Editing a minibinder against a bacterial DUF5615 protein

The target was a bacterial DUF5615 domain-containing protein: MKVQNLRFLTDENISPKVTFFLRQQGIDVLDAKEEMWQGKADKYLMEQSYLDNRFILTHDSDFGKLAIYEGQKYHGIVYLRLRNVKFHNVIKVLEKLLPIEFDSLSRTLIVVEDARIRIRQPSEEDSG

The starting design was a 63-residue minibinder: QRQYIRIRISQIPPEEKDLEAWAKRRMSDKVSAVLSKDGKYLIIYMPKGQPIALPGLDFELFQ

Predicted complex (target, then binder):
Amino acid sequence: MKVQNLRFLTDENISPKVTFFLRQQGIDVLDAKEEMWQGKADKYLMEQSYLDNRFILTHDSDFGKLAIYEGQKYHGIVYLRLRNVKFHNVIKVLEKLLPIEFDSLSRTLIVVEDARIRIRQPSEEDSG
Amino acid sequence: QRQYIRIRISQIPPEEKDLEAWAKRRMSDKVSAVLSKDGKYLIIYMPKGQPIALPGLDFELFQ
């Protein structure tokens, strides 16, 4: 499964130009701003993403903390931890990420940094 | 260009004596694996498009 085959929920801090880029690649993207979810708690967005089998795409570290430290249910998270958060750079980063293939991506945390990608895959016990 | 994964040796069960065989069992015979110079990491080289399968592990991917 390639990352480009995922369905996404973009939170309110993701530029609409990034959402448009993803949709131009044929990717199913739900945009929290378009859904009028500004001001909703991160837990609400995570719940919606889990119910709809979407990866959260975000610049906010709080989603990973909810998943790992508070045990909030989630389908997956792409956390963009970039020095340059302008939409052109985010698009450049996503162009490198989208073609990467994994055996399975459910409940995977992907942390994208400037020089590397850090991945945390769930264990078989976590799926039980 | 080749992709590679870097994973801390401490995450691999200590009973695994052939780390390249371990990496091949996890992913495919197309990967190769070597220890880092400091001995703290396993470096797994893989062809572009190789599906990544490291359940329960934290790792770094370089392209």
């Amino acid at each position: 499964m390639k990352v480009q085959n995922l369905r996404f929920l973009t939170d309110e801090n993701i530029s609409p130009k990034v959402t448009f880029f993803l949709r131009q690649q044929g990717i199913d993207v739900l945009d929290a701003k378009e859904e009028m979810w500004q001001g909703k708690a991160d837990k609400y967005l995570m719940e919606q993403s889990y119910l709809d089998n979407r990866f959260i795409l975000t610049h906010d570290s709080d989603f990973g903390k909810l998943a790992i430290y508070e045990g909030q249910k989630y389908h997956g998270i792409v956390y963009l931890r970039l020095r340059n958060v302008k939409f052109h750079n985010v698009i450049k980063v996503l162009e490198k990420l989208l073609p990467i293939e994994f055996d399975s991506l459910s409940r995977t945390l992907i942390v994208v940094e400037d020089a590397r990608i850090r991945i945390r895959q769930p264990s078989e016990e976590d799926s039980g | 260009q080749r992709q590679y994964i870097r994973i801390r040796i401490s995450q691999i069960p200590p009973e695994e004596k052939d780390l390249e065989a371990w990496a091949k069992r996890r992913m495919s015979d197309k990967v190769s694996a070597v220890l880092s110079k400091d001995g703290k990491y396993l470096i797994i080289y893989m062809p572009k498009g190789q599906p990544i399968a490291l359940p329960g592990l934290d790792f770094e991917l370089f392209q």

None of these binders was made or assayed, and every structure and binding effect is a prediction.

The binder's fourth strand paired with a target strand, F59 and L61 forming backbone hydrogen bonds to the target's I119 and I117. Binder D58 and E60 made salt bridges to target R120 and R116. The preceding binder loop, residues 51 to 57, ran along target E101 to D103 and Q121. Each step edited the best design so far, called the baseline, and edits always refer to binder residues.

1. E60N replaced the strand glutamate that lay against target R116 and paired with its charge. The variant was predicted to bind far worse than the baseline. It could not be placed reliably on the target. The lost charge may have mattered, as may asparagine's poor fit to strands.

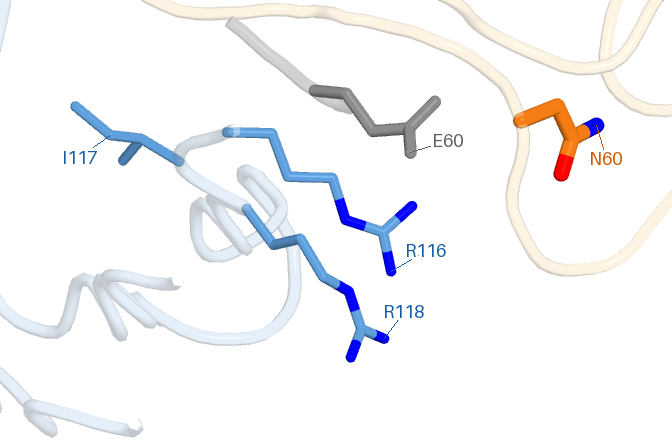
E60N is overlaid on the earlier pose near target R116, I117 and R118, with the old side chain gray, the new one orange and target residues blue. Dashes in these pictures mark polar contacts in a single prediction; the description keeps to bonds found in a majority of the models.

2. G56Y+F59I changed a loop glycine, backbone-bonded to target Q121 and P122, and a strand phenylalanine resting on target I119 and Q121. Relative to the baseline, predicted binding was about unchanged, and neither edit was kept. Y56 bonded to Q121 and lay along target P122 to E124, while I59 held on to I119. Binder L54 and L57 lost their bonds to Q121, so gains and losses may have cancelled.

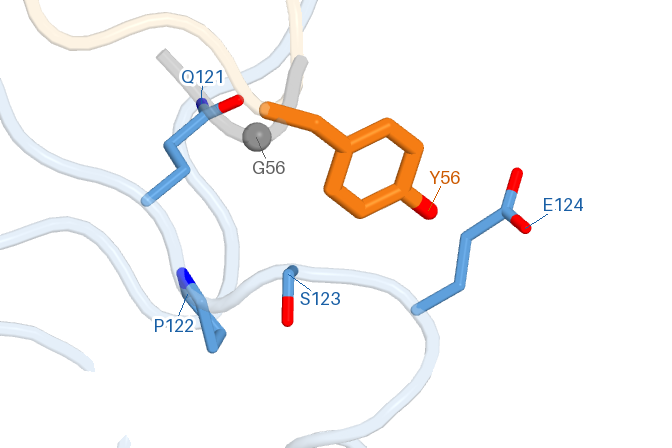
G56Y is shown with target Q121, P122, S123 and E124.

3. K48P replaced a loop lysine that had no lasting contact with the target. With it applied, modelled binding was enhanced, and this became the baseline. P48 made no lasting contact either, and binder Q63 came off target I100, so contacts do not explain the gain. Proline may have stiffened the approach to the binding loop.

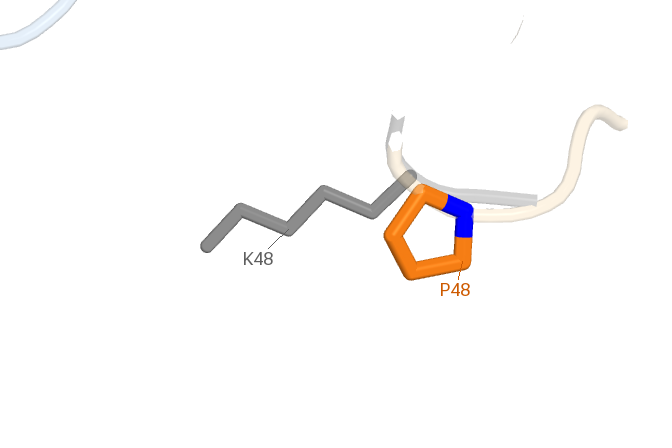
K48P is shown, with no target residue near enough to draw.

4. L57I altered a loop residue that shared a backbone hydrogen bond with target Q121. Upon this edit, the complex was predicted to form less readily. I57 only grazed target I119 to Q121, without that bond. Branching next to the backbone probably suited this loop's shape poorly.

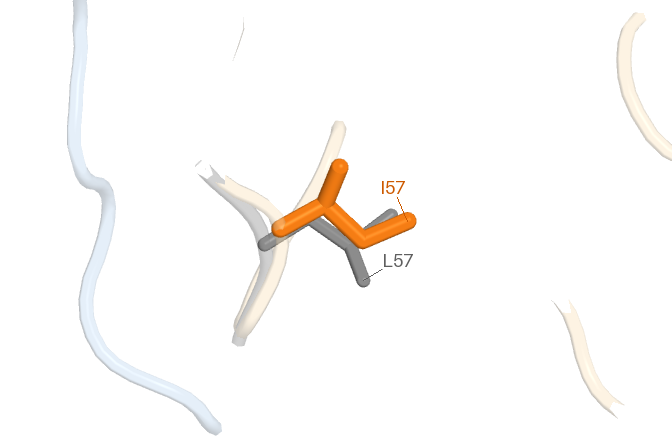
L57I is shown, with no target residue within drawing distance.

5. R6A+L61P removed a first-strand arginine near the like-charged target R116, and a leucine that contacted target I100, I117 and I119. The variant was expected to bind far worse. No reliable pose emerged. Proline cannot donate a backbone hydrogen bond and probably broke the pairing with I117, though the edits were not tried separately.

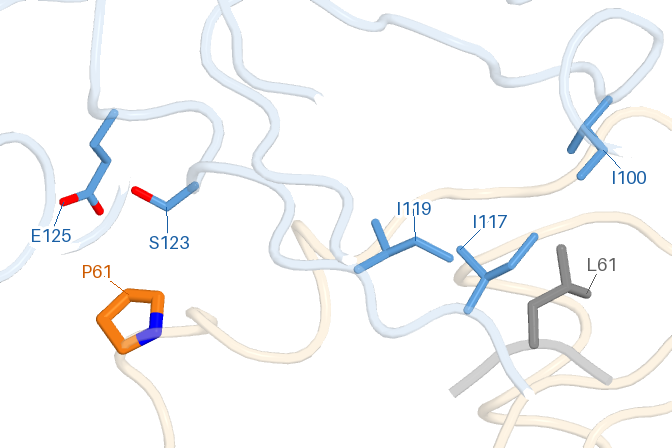
L61P is overlaid on the earlier pose near target I100, I117 and I119.

6. G56S gave a small polar side chain to the glycine bonded to target Q121 and P122. Against the baseline, computed binding deteriorated sharply. S56 bonded instead to the backbone of target S104, and binder D58 lost its salt bridge to target R120. Since tyrosine was tolerated in step 2, serine more likely redirected the loop than crowded it.

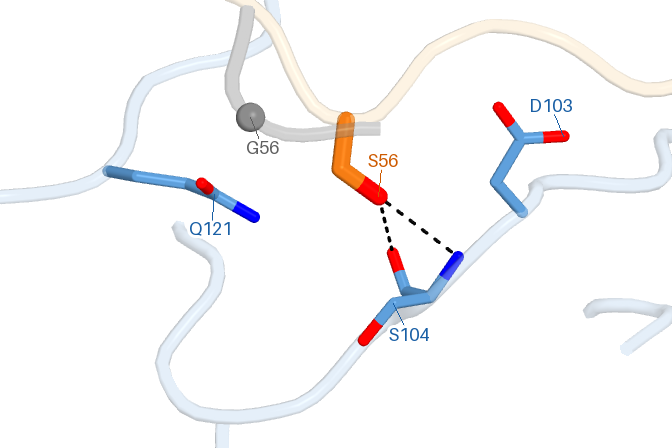
G56S is shown with target D103, S104 and Q121, the old binder overlaid on the new pose.

7. R6F+A53L replaced the arginine near target R116 and a loop alanine resting on target D103. With both applied, predicted binding was greatly reduced. F6 found no steady partner, L53 stayed on D103, and binder Q63 lost its hydrogen bond to target K96. Hydrophobic bulk in polar surroundings may have been costly, but neither edit can be singled out.

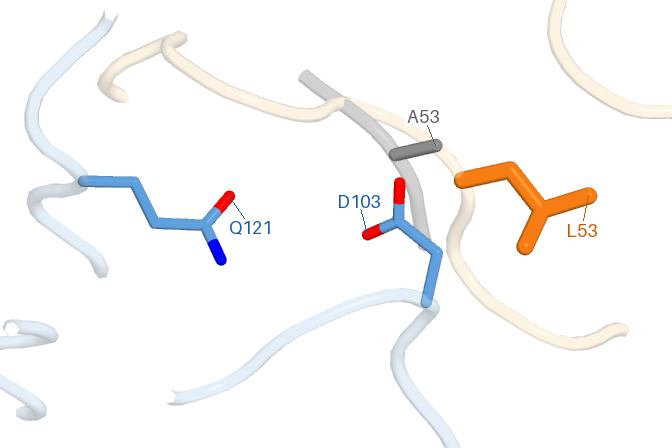
A53L is shown with target D103 and Q121.

8. P51K+F59Y changed a loop proline touching target E101 and the phenylalanine on target I119 and Q121. Upon these edits, the modelled complex formed more readily, and both joined the baseline. K51 stretched along target E101, F102 and D103, while Y59 kept its packing and backbone bond with I119. Lysine plausibly suited that acidic stretch, although the credit belongs to the pair.

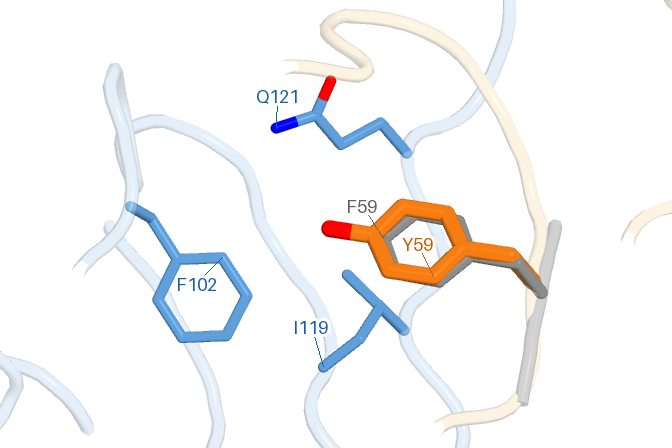
F59Y is shown with target F102, I119 and Q121.

9. K51Y+Y59E replaced the lysine along target E101 to D103 and the tyrosine on target I119. This variant was predicted to bind far worse. Its position on the target was uncertain. Losing a positive charge beside acidic residues, or putting a carboxylate against hydrophobic I119, could each have hurt.

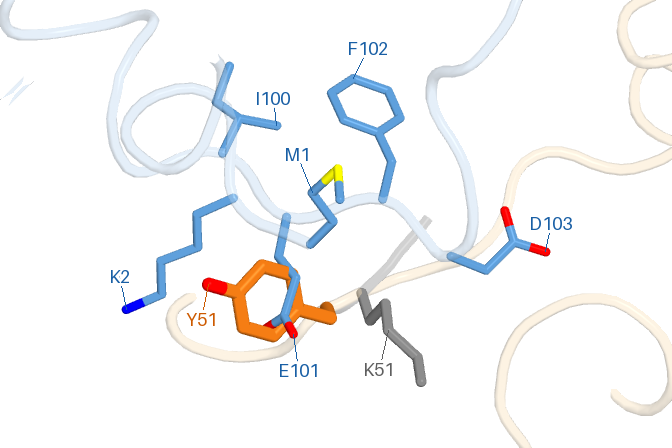
K51Y is overlaid on the earlier pose near target I100, E101, F102 and D103.

10. P55A replaced a loop proline that only brushed target D103 and Q121. Relative to the baseline, computed binding improved, and the edit was carried forward. A55 made a backbone hydrogen bond to D103, probably because removing the proline ring freed an amide to donate one.

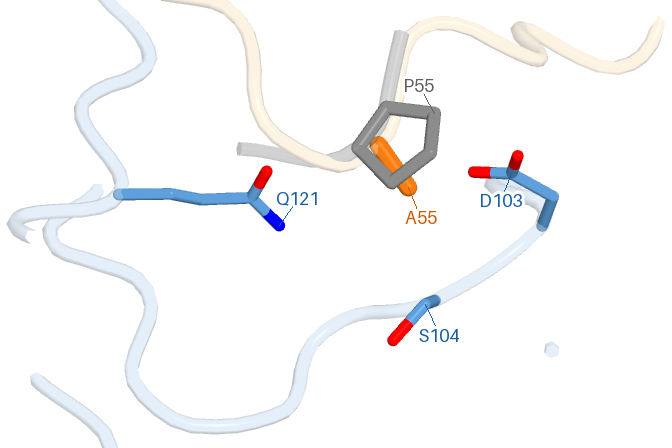
P55A is shown with target D103, S104 and Q121.

11. L61I altered the strand leucine, which now rested on target I100 and I117. With it applied, predicted binding was roughly maintained, and the baseline kept leucine. I61 preserved the backbone bond to I117 and contacted target F102, I117 and I119. This hydrophobic patch apparently accepted either shape.

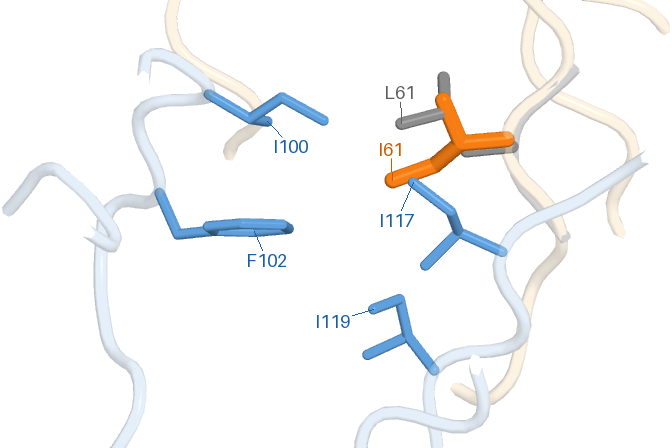
L61I is shown with target I100, F102, I117 and I119.

12. G56S was tried on the newer baseline, where the glycine's backbone bonded to target Q121. Upon the edit, the complex was expected to form less readily. S56 lost that bond and scarcely reached Q121, again suggesting that serine shifted the loop.

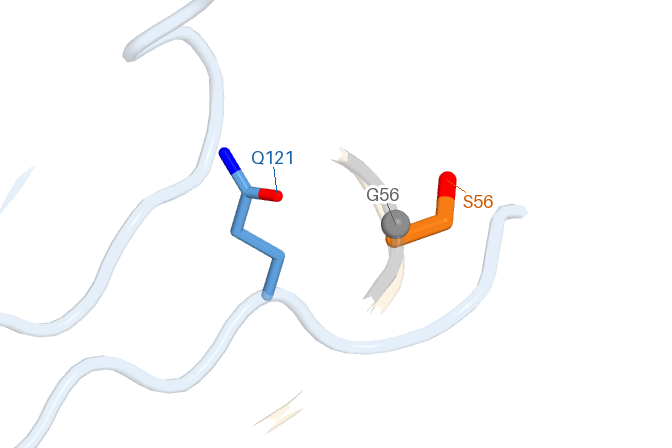
G56S is shown with target Q121.

13. F62I replaced a strand phenylalanine lying against target R116. The variant bound worse in the prediction. I62 made only glancing contact with target A115 and R116. A broad, flat ring probably covered the arginine better than a short, branched side chain could.

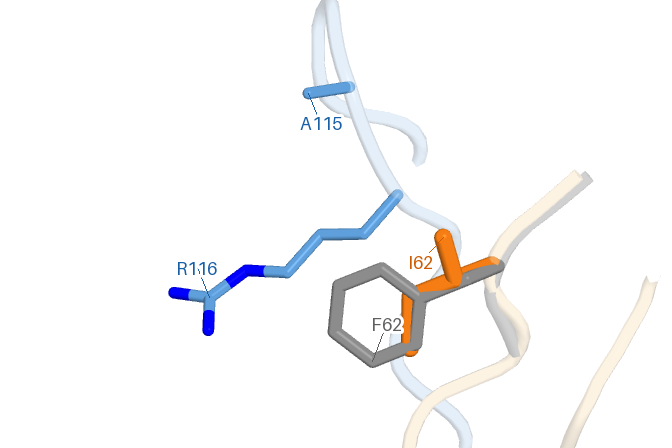
F62I is shown with target A115 and R116.

14. E60V removed the glutamate salt-bridged to target R116. Predicted binding stayed about level with the baseline, which retained E60. V60 packed against target R116 and R118, so the salt bridge was dispensable here. Valine's packing and preference for strands may have compensated where asparagine, on an earlier baseline, could not.

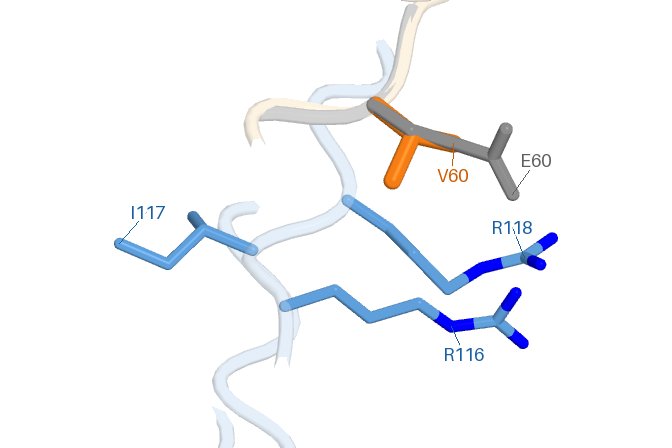
E60V is shown with target R116, I117 and R118.

15. A53R put a long, positive side chain in place of the alanine on target D103. With it applied, modelled binding was about the same, and alanine stayed. R53 rested on D103 without forming a salt bridge, which may be why the opposite charge added nothing.

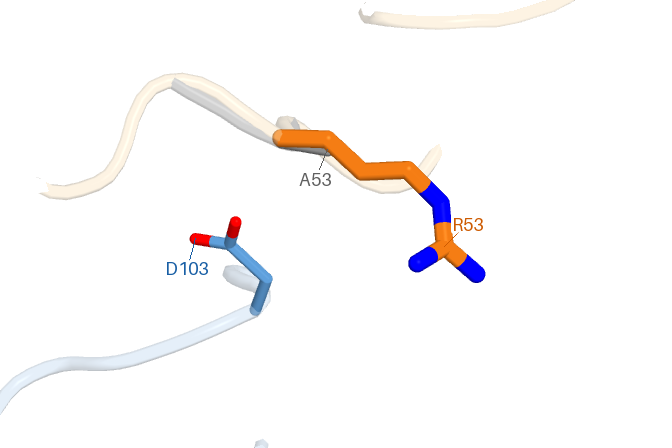
A53R is shown with target D103.

16. L54K replaced a loop leucine in faint contact with target D103 and Q121. Upon this edit, the complex was predicted to form far less readily. K54 gained a backbone hydrogen bond to D103, so the contacts do not account for the loss. Leucine may have supported the loop's own structure.

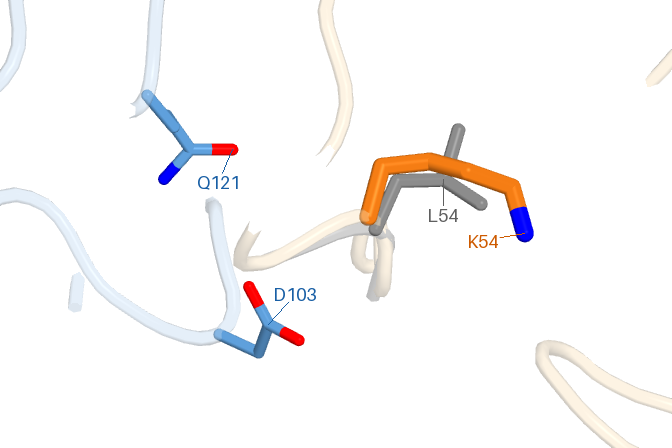
L54K is shown with target D103 and Q121.

The best design came from step 10 and carried K48P+P51K+P55A+F59Y. It was predicted to bind far better than the start, with a confidently modelled interface.

Its sequence was: QRQYIRIRISQIPPEEKDLEAWAKRRMSDKVSAVLSKDGKYLIIYMPPGQKIALAGLDYELFQ

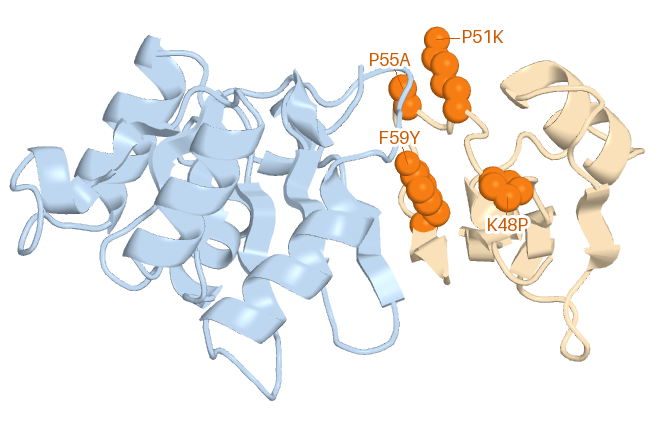
The final complex is shown with the target pale blue, the binder pale orange and side chains that differ from the start as orange spheres.

The predictions favored a binder whose strand pairs with target I117 and I119. That strand did best with a ring or hydrophobic side chain at 59, leucine or isoleucine at 61, and phenylalanine at 62 against target R116. Position 60 accepted glutamate or valine, and nearby D58 lay against target R120.

In the binder's loop, the predictions favored backbone hydrogen bonds: from I52 to target E101 and D103, from alanine at 55 to D103, and from glycine at 56 to target Q121. They also favored leucines at 54 and 57, proline at 48 away from the interface, and lysine at 51, tried together with tyrosine at 59. They argued against lysine at 54, serine at 56, isoleucine at 57 or 62, and asparagine at 60. R6A+L61P, R6F+A53L and K51Y+Y59E were also strongly disfavored, though judged only as pairs.